Client: How does a small helical binder cover a patch of leucines and valines while accommodating the charges around it? The target is a histidine kinase from Mycobacteriaceae, possibly just one domain.

Target: MDTLRRLPALRVLEQLPVPVVAVTEEGTVLYSNEAMAEMLGLTRERLQAMNFRDVFETPLQSKSAVAGLQRHANTLVELSHADGPVIRAVMSRSALQRADDDIALVTFHDLTEQLWAQG

Starting binder: PSFIELLKYLGPEGGARAIVFIYKESGSEEDPKEFIREVAEEAKPKFTPEELKEFEEYAEELLQ

This is the structural model for those sequences.
């Protein structure tokens, strides 16, 4: 089995420690890596079955989830961990910022432990 | 879905933007041009030769 897989670059991307998610206008999760799911206390399958608006502690109200995410670019956001705690993270801007892009791709930097220690 | 399925959905320009963005976010010190070439090679089942050429051109421009 150790020689049957020949996708090292794409596999490396899947295993990055940086939480990554791609979301449609409707809020459907097209892709999430393992780090993203782990941050929220979910499996990748569970996360990809959700509407991403509902991952936010105060669910996104925008008709377009992409527009909703773009409004939070480079800000601290609060996300719901499946076991109950609030996750505080800085969300990136979307990698997909063209006027005709109907998908947002963002990363998160989880600051929850740092913020609790300061507070 | 796998990351290669996401690239198929995004197409060559969107895929390049996604790959370069994630590469830069990762803090990797690997040669970015070699990384892009490896991704293009792995993406061949999903893209036409013309789409792969576009992907590489977009990615190289973004890496400038």
């Amino acid at each position: 089995m150790d020689t049957l897989r020949r996708l090292p670059a794409l596999r490396v991307l899947e295993q990055l420690p940086v939480p990554v998610v791609a979301v449609t206008e409707e809020g459907t999760v097209l892709y999430s890596n393992e780090a993203m799911a782990e941050m929220l206390g979910l499996t990748r399958e569970r996360l990809q079955a959700m509407n991403f608006r509902d991952v936010f502690e105060t669910p996104l109200q925008s008709k377009s989830a992409v527009a909703g995410l773009q409004r939070h670019a480079n800000t601290l956001v609060e996300l719901s961990h499946a076991d109950g705690p609030v996750i505080r993270a800085v969300m990136s801007r979307s990698a997909l910022q063209r006027a005709d892009d109907d998908i947002a791709l963002v990363t998160f930097h989880d600051l929850t432990e740092q913020l609790w220690a300061q507070g | 879905p796998s990351f290669i399925e996401l690239l198929k959905y995004l197409g060559p320009e969107g895929g390049a933007r996604a790959i370069v963005f994630i590469y830069k976010e990762s803090g990797s010190e690997e040669d970015p041009k070699e990384f892009i070439r490896e991704v293009a090679e792995e993406a061949k089942p999903k893209f036409t030769p013309e789409e792969l050429k576009e992907f590489e051109e977009y990615a190289e421009e973004l890496l400038q």

Consultant: All structures and binding outcomes here come from computation, not measurement.

Client: Take the binder mutant P1I+G14V+F21V+I22W. Pro1 and Gly14 only graze the target; Phe21 and Ile22 share its Leu105.

Consultant: Predicted affinity decreases sharply, and no reliable pose emerges to explain why.

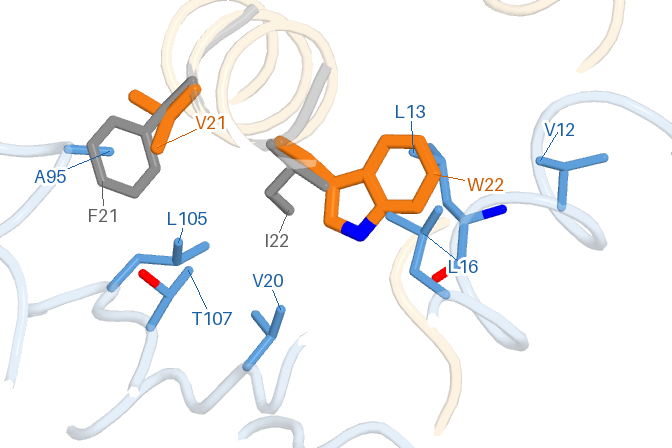
I22W and F21V overlaid on the earlier pose near target Leu105, with old side chains gray, new ones orange and target residues blue. The close-ups each come from a single predicted structure, whose polar contacts are dashed; the text follows the consensus of the predictions, so the two can differ.

Client: And Y9N+E13Y+G14D+F21W? Tyr9 rests on target Leu30 and Ile103, and Glu13 pairs with target Arg98.

Consultant: There is a large decrease in predicted affinity. Binder Asp14 takes over the salt bridge and Trp21 reaches further, but Asn9 and Tyr13 disengage, perhaps outweighing those gains.

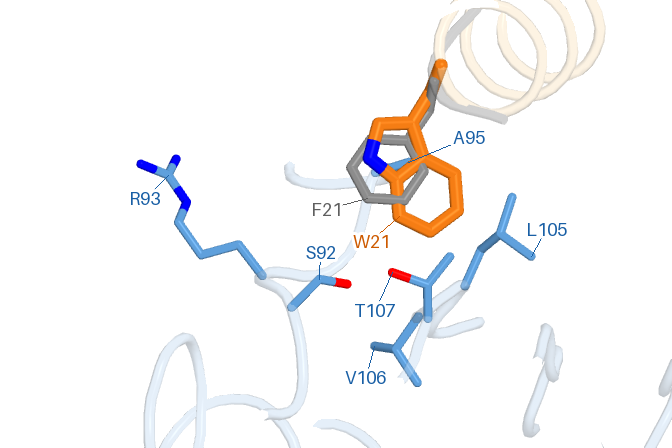
F21W beside target Ala95, Leu105 and Thr107.

Client: What about P1S alone? Pro1 brushes target Leu30, Tyr31, Arg44 and Gln48.

Consultant: Predicted affinity increases, making this the working design. Ser1 hydrogen-bonds through its backbone to target Arg44 and Gln48, possibly helped by losing proline's ring.

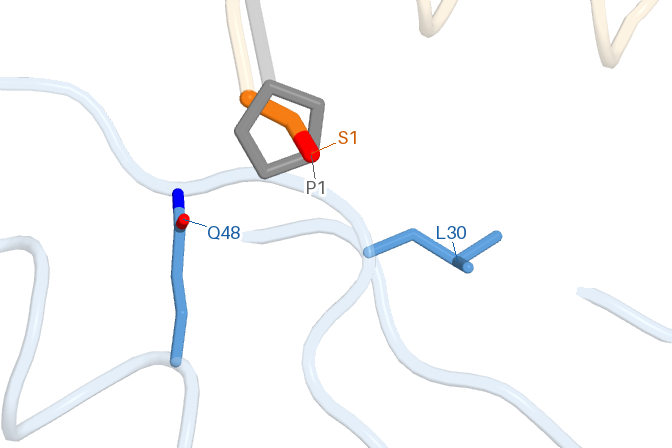
P1S near target Leu30 and Gln48.

Client: I4L+R17S+F21W+I22W? Arg17 pairs with target Asp101, while Ile22 meets target Val20 and Leu105.

Consultant: Predicted affinity decreases greatly. The tryptophans make broad contact, but that salt bridge disappears and binder Glu25 leaves target Thr107. Extra bulk apparently cannot compensate.

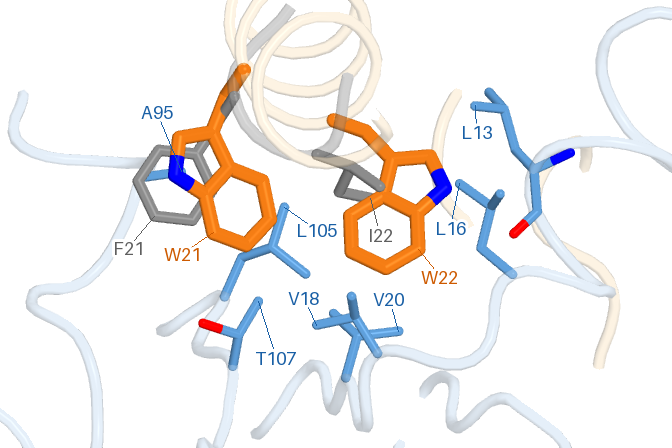
F21W and I22W among target Leu13, Val20 and Leu105.

Client: L6M+Y9M+I22L+E42I? Leu6 touches target Ala22, and Glu42 hydrogen-bonds to the backbone of target Ala9 and Leu10.

Consultant: Predicted affinity decreases steeply. Ile42 contacts target leucines, but its side chain cannot accept hydrogen bonds, a likely cost. The methionines also lose target Ala22 and Ile103.

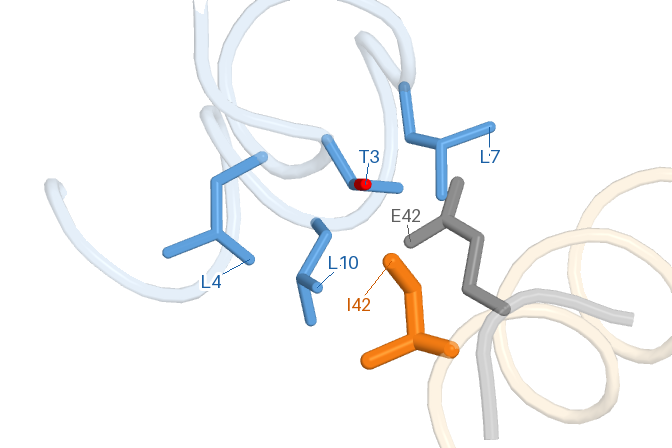
E42I near target Leu7 and Leu10, with the old binder overlaid on the new pose.

Client: Does I22M matter, given Ile22's contact with target Val20 and Leu105?

Consultant: Predicted affinity is about unchanged, so Ile22 stays. Methionine trades target Leu105 for Leu13, plausibly an even hydrophobic exchange.

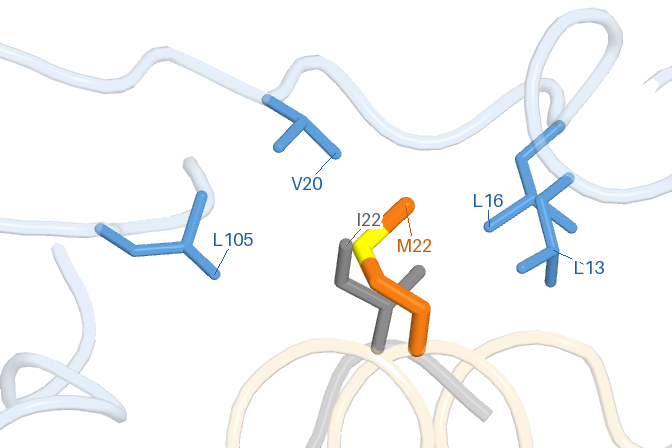
I22M among target Leu13, Val20 and Leu105.

Client: E13Q+I22F+E25S+F35L? Glu13 and Glu25 engage target Arg98 and Thr107; Phe35 covers target Ala9 and Leu13.

Consultant: A large decrease in predicted affinity follows. Binder Phe22 finds hydrophobic partners, but the salt bridge and hydrogen bond vanish and Leu35 scarcely reaches the target. These losses probably accumulate.

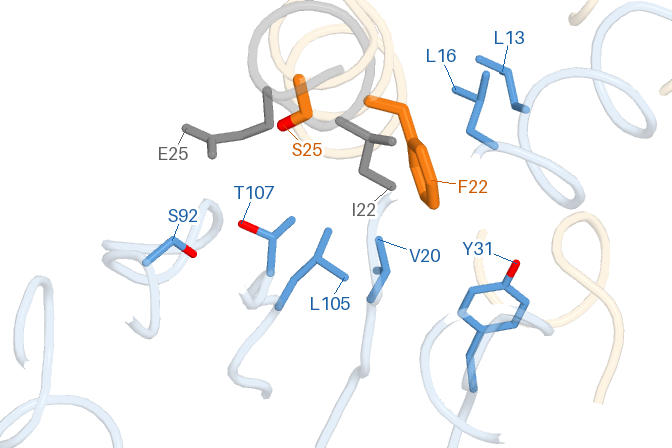
I22F and E25S near target Leu13, Val20 and Thr107.

Client: And the single replacement F3N? Phe3 lies against target Leu13, Glu14 and Tyr31.

Consultant: Predicted affinity decreases sharply. Asn3 hydrogen-bonds to target Tyr31 and the Leu10 backbone but abandons Leu13, suggesting that nonpolar coverage matters more here.

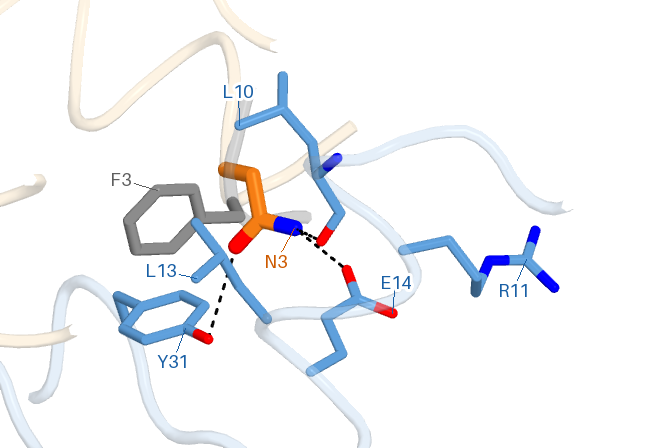
F3N beside target Leu10, Leu13 and Tyr31.

Client: F3R+G14A+R17Q+F21E? Besides that same Phe3, this replaces Phe21, which covers target Ala95 and Leu105.

Consultant: Predicted affinity decreases heavily, with no dependable pose. Placing charges against nonpolar patches is a possible cause.

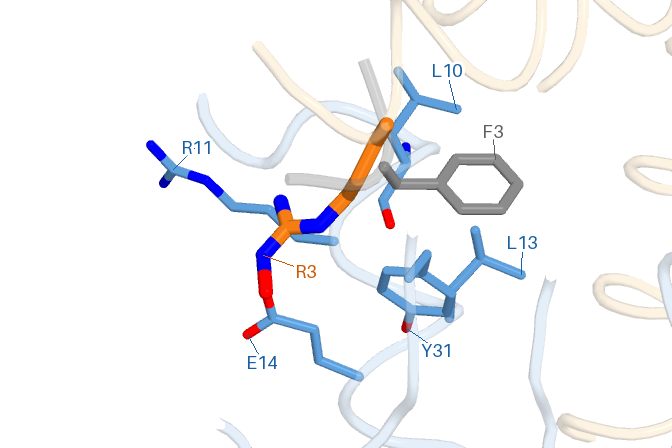
F3R with target Leu13, Glu14 and Tyr31.

Client: Y9F+L10A+R17K+E42D? Binder Leu10 touches target Leu96, Arg17 pairs with target Asp101, and Glu42 holds the target backbone.

Consultant: The decrease in predicted affinity is large. In the binder, Ala10 hardly makes contact, Lys17 misses the salt bridge, and Asp42 keeps only its hydrogen bond to target Ala9. Shorter side chains may lack the reach.

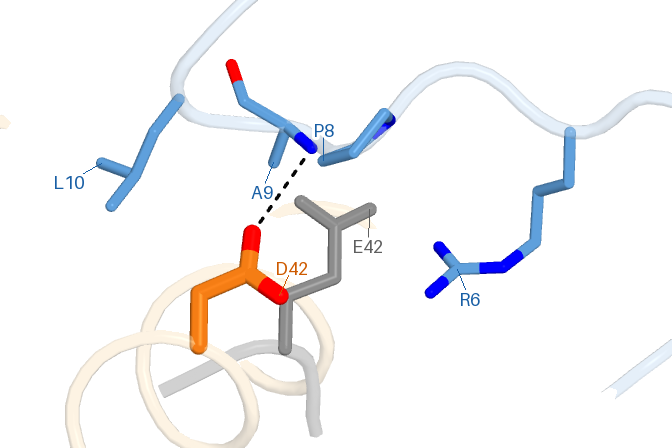
E42D beside target Ala9 and Leu10.

Client: S1L+E13Y+I22F+E42S? Ser1, Glu13 and Glu42 make the polar links already described; Ile22 sits on target Val20 and Leu105.

Consultant: Predicted affinity decreases greatly. Leu1 engages target Leu30 and Phe22 broadens its packing, but losing both glutamates' interactions probably costs more.

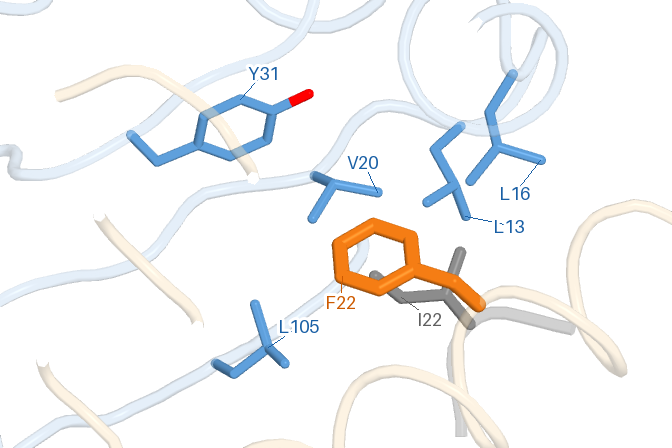
I22F among target Leu13, Leu16, Val20 and Leu105.

Client: F3M+E5D+Y9R+E30Q? Phe3 covers target Leu13 and Tyr31, and Tyr9 covers target Leu30 and Ile103. Neither glutamate has a steady partner.

Consultant: Predicted affinity increases, and all four join the working design. Met3 retains those hydrophobic contacts, while Arg9 keeps target Ile103 and pairs with Asp102. That salt bridge may help, though no mutant isolates it.

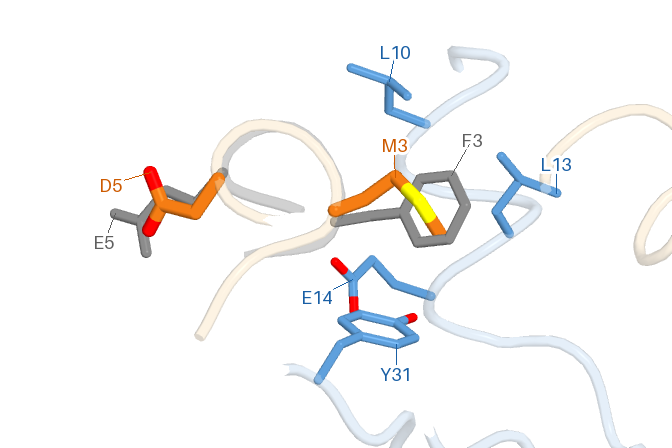
F3M and E5D with target Leu13, Glu14 and Tyr31.

Client: R9M+L10T+F21M+E42R? Arg9 has that salt bridge, and binder Leu10 touches target Leu96 and Ile103.

Consultant: Predicted affinity decreases steeply. Binder Met21 maintains packing, but Met9 cannot pair, Thr10 makes only faint contact and Arg42 loses the backbone bonds. Any of these could contribute.

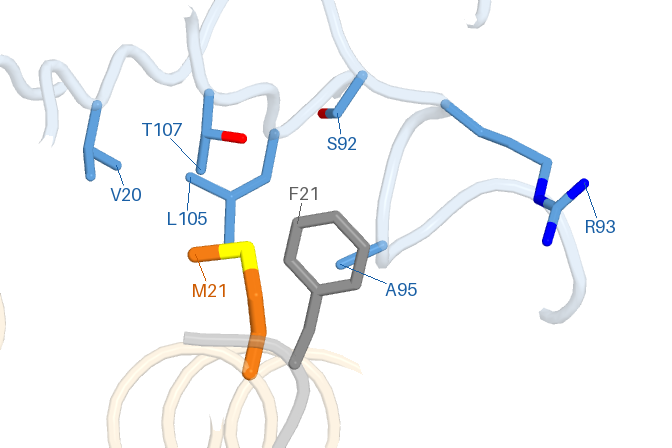
F21M against target Ala95, Leu105 and Thr107.

Client: S2P+E13D+I19V+I22L? Ser2 and Ile19 skim the target, Glu13 pairs with its Arg98, and Ile22 meets its Leu13, Val20 and Leu105.

Consultant: This set increases predicted affinity and is carried forward. Pro2 settles against target Tyr31, Val19 against target Leu13, and Leu22 against target Leu16, Val20 and Leu105. Binder Asp13 preserves the salt bridge. A closer combined fit seems likely.

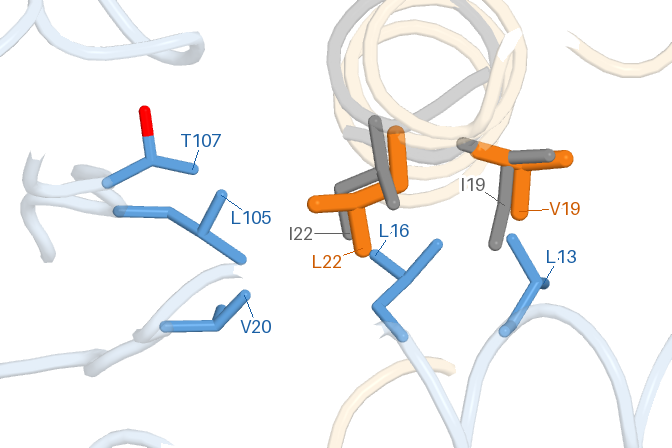
I22L and I19V near target Leu13, Leu16 and Val20.

Client: I4L+K24R+S26A+L52V? Ile4 contacts target Leu10; the others touch little or nothing.

Consultant: Predicted affinity holds roughly level, and the working design stands. Binder Leu4 keeps the same partner, so the interface presumably changes little.

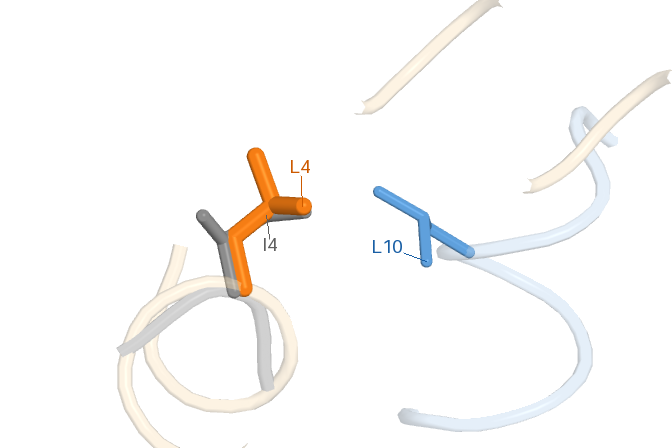
I4L beside target Leu10.

Client: M3R+L10D+R17Q+E42R? Binder Met3 and Leu10 cover nonpolar patches, while Arg17 and Glu42 engage the target's Asp101 and backbone.

Consultant: Predicted affinity decreases sharply. The pose is uncertain, so a penalty for burying charges is only a guess.

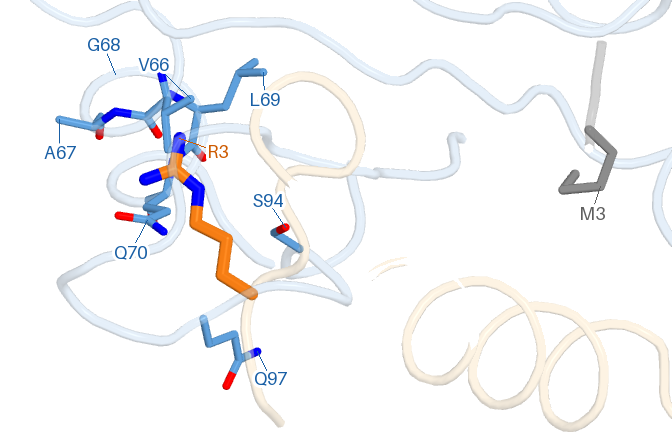
M3R overlaid on the earlier pose, with target Val66, Leu69 and Gln70.

Client: R9K+R17E+S26D+V39I? The arginines pair with target Asp102 and Asp101; Ser26 and Val39 make glancing contact.

Consultant: Predicted affinity decreases greatly, again without a trustworthy pose. Binder Glu17 might repel target Asp101.

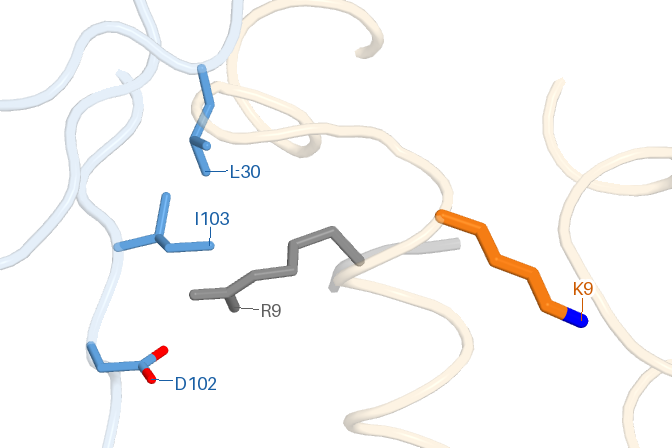
R9K overlaid on the earlier pose near target Leu30, Asp102 and Ile103.

Client: M3V+D13W+R17L+L22M? Met3 and Leu22 sit among target leucines; Asp13 and Arg17 pair with target Arg98 and Asp101.

Consultant: There is a large decrease in predicted affinity. Binder Val3 keeps the same partners, and Met22 shifts toward target Leu13. Binder Trp13 and Leu17 offer only packing in place of salt bridges, a plausible cause.

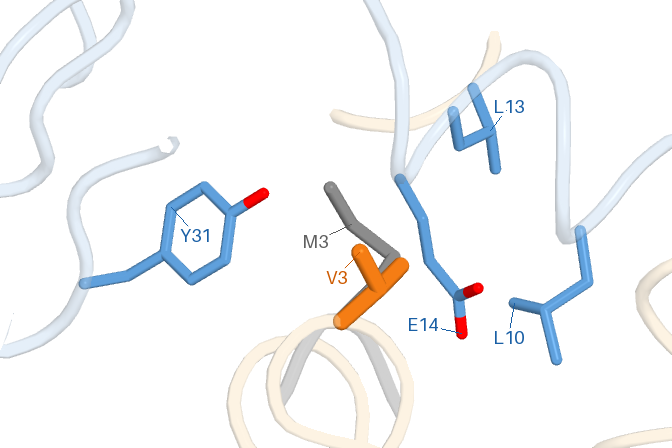
M3V among target Leu10, Leu13 and Tyr31.

Client: Which design comes out best overall?

Consultant: The one carrying P1S+S2P+F3M+E5D+Y9R+E13D+I19V+I22L+E30Q, with a confidently modelled interface and predicted affinity far above the start.

Final binder: SPMIDLLKRLGPDGGARAVVFLYKESGSEQDPKEFIREVAEEAKPKFTPEELKEFEEYAEELLQ

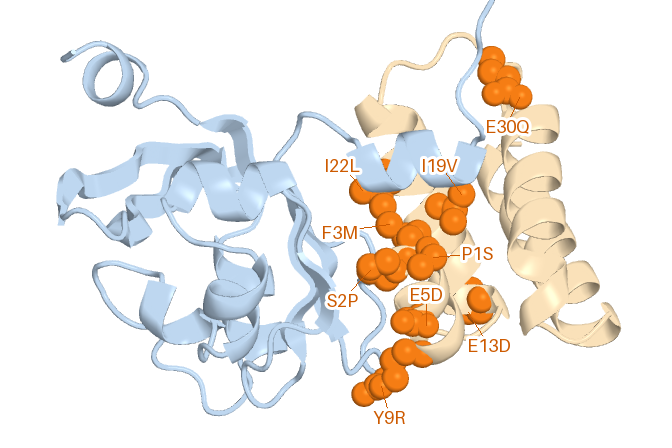
The final complex, with the target pale blue, the binder pale orange and side chains that differ from the start as orange spheres.

Client: So what does this target want?

Consultant: The predictions favor a hydrophobic centre: methionine or phenylalanine at binder position 3 against target Leu13 and Tyr31, leucines at 6 and 10, phenylalanine at 21, and leucine, isoleucine or methionine at 22.

Around it, they favor serine at 1, arginines at 9 and 17 facing target Asp102 and Asp101, an acid at 13 for target Arg98, and glutamate at 42 for the backbone of target Ala9 and Leu10.

They disfavor polar residues in the centre, shortening side chains 10 and 42, and trading salt bridges or hydrogen bonds for bulk. Only positions 1, 3 and 22 are varied alone, so the other preferences are less certain.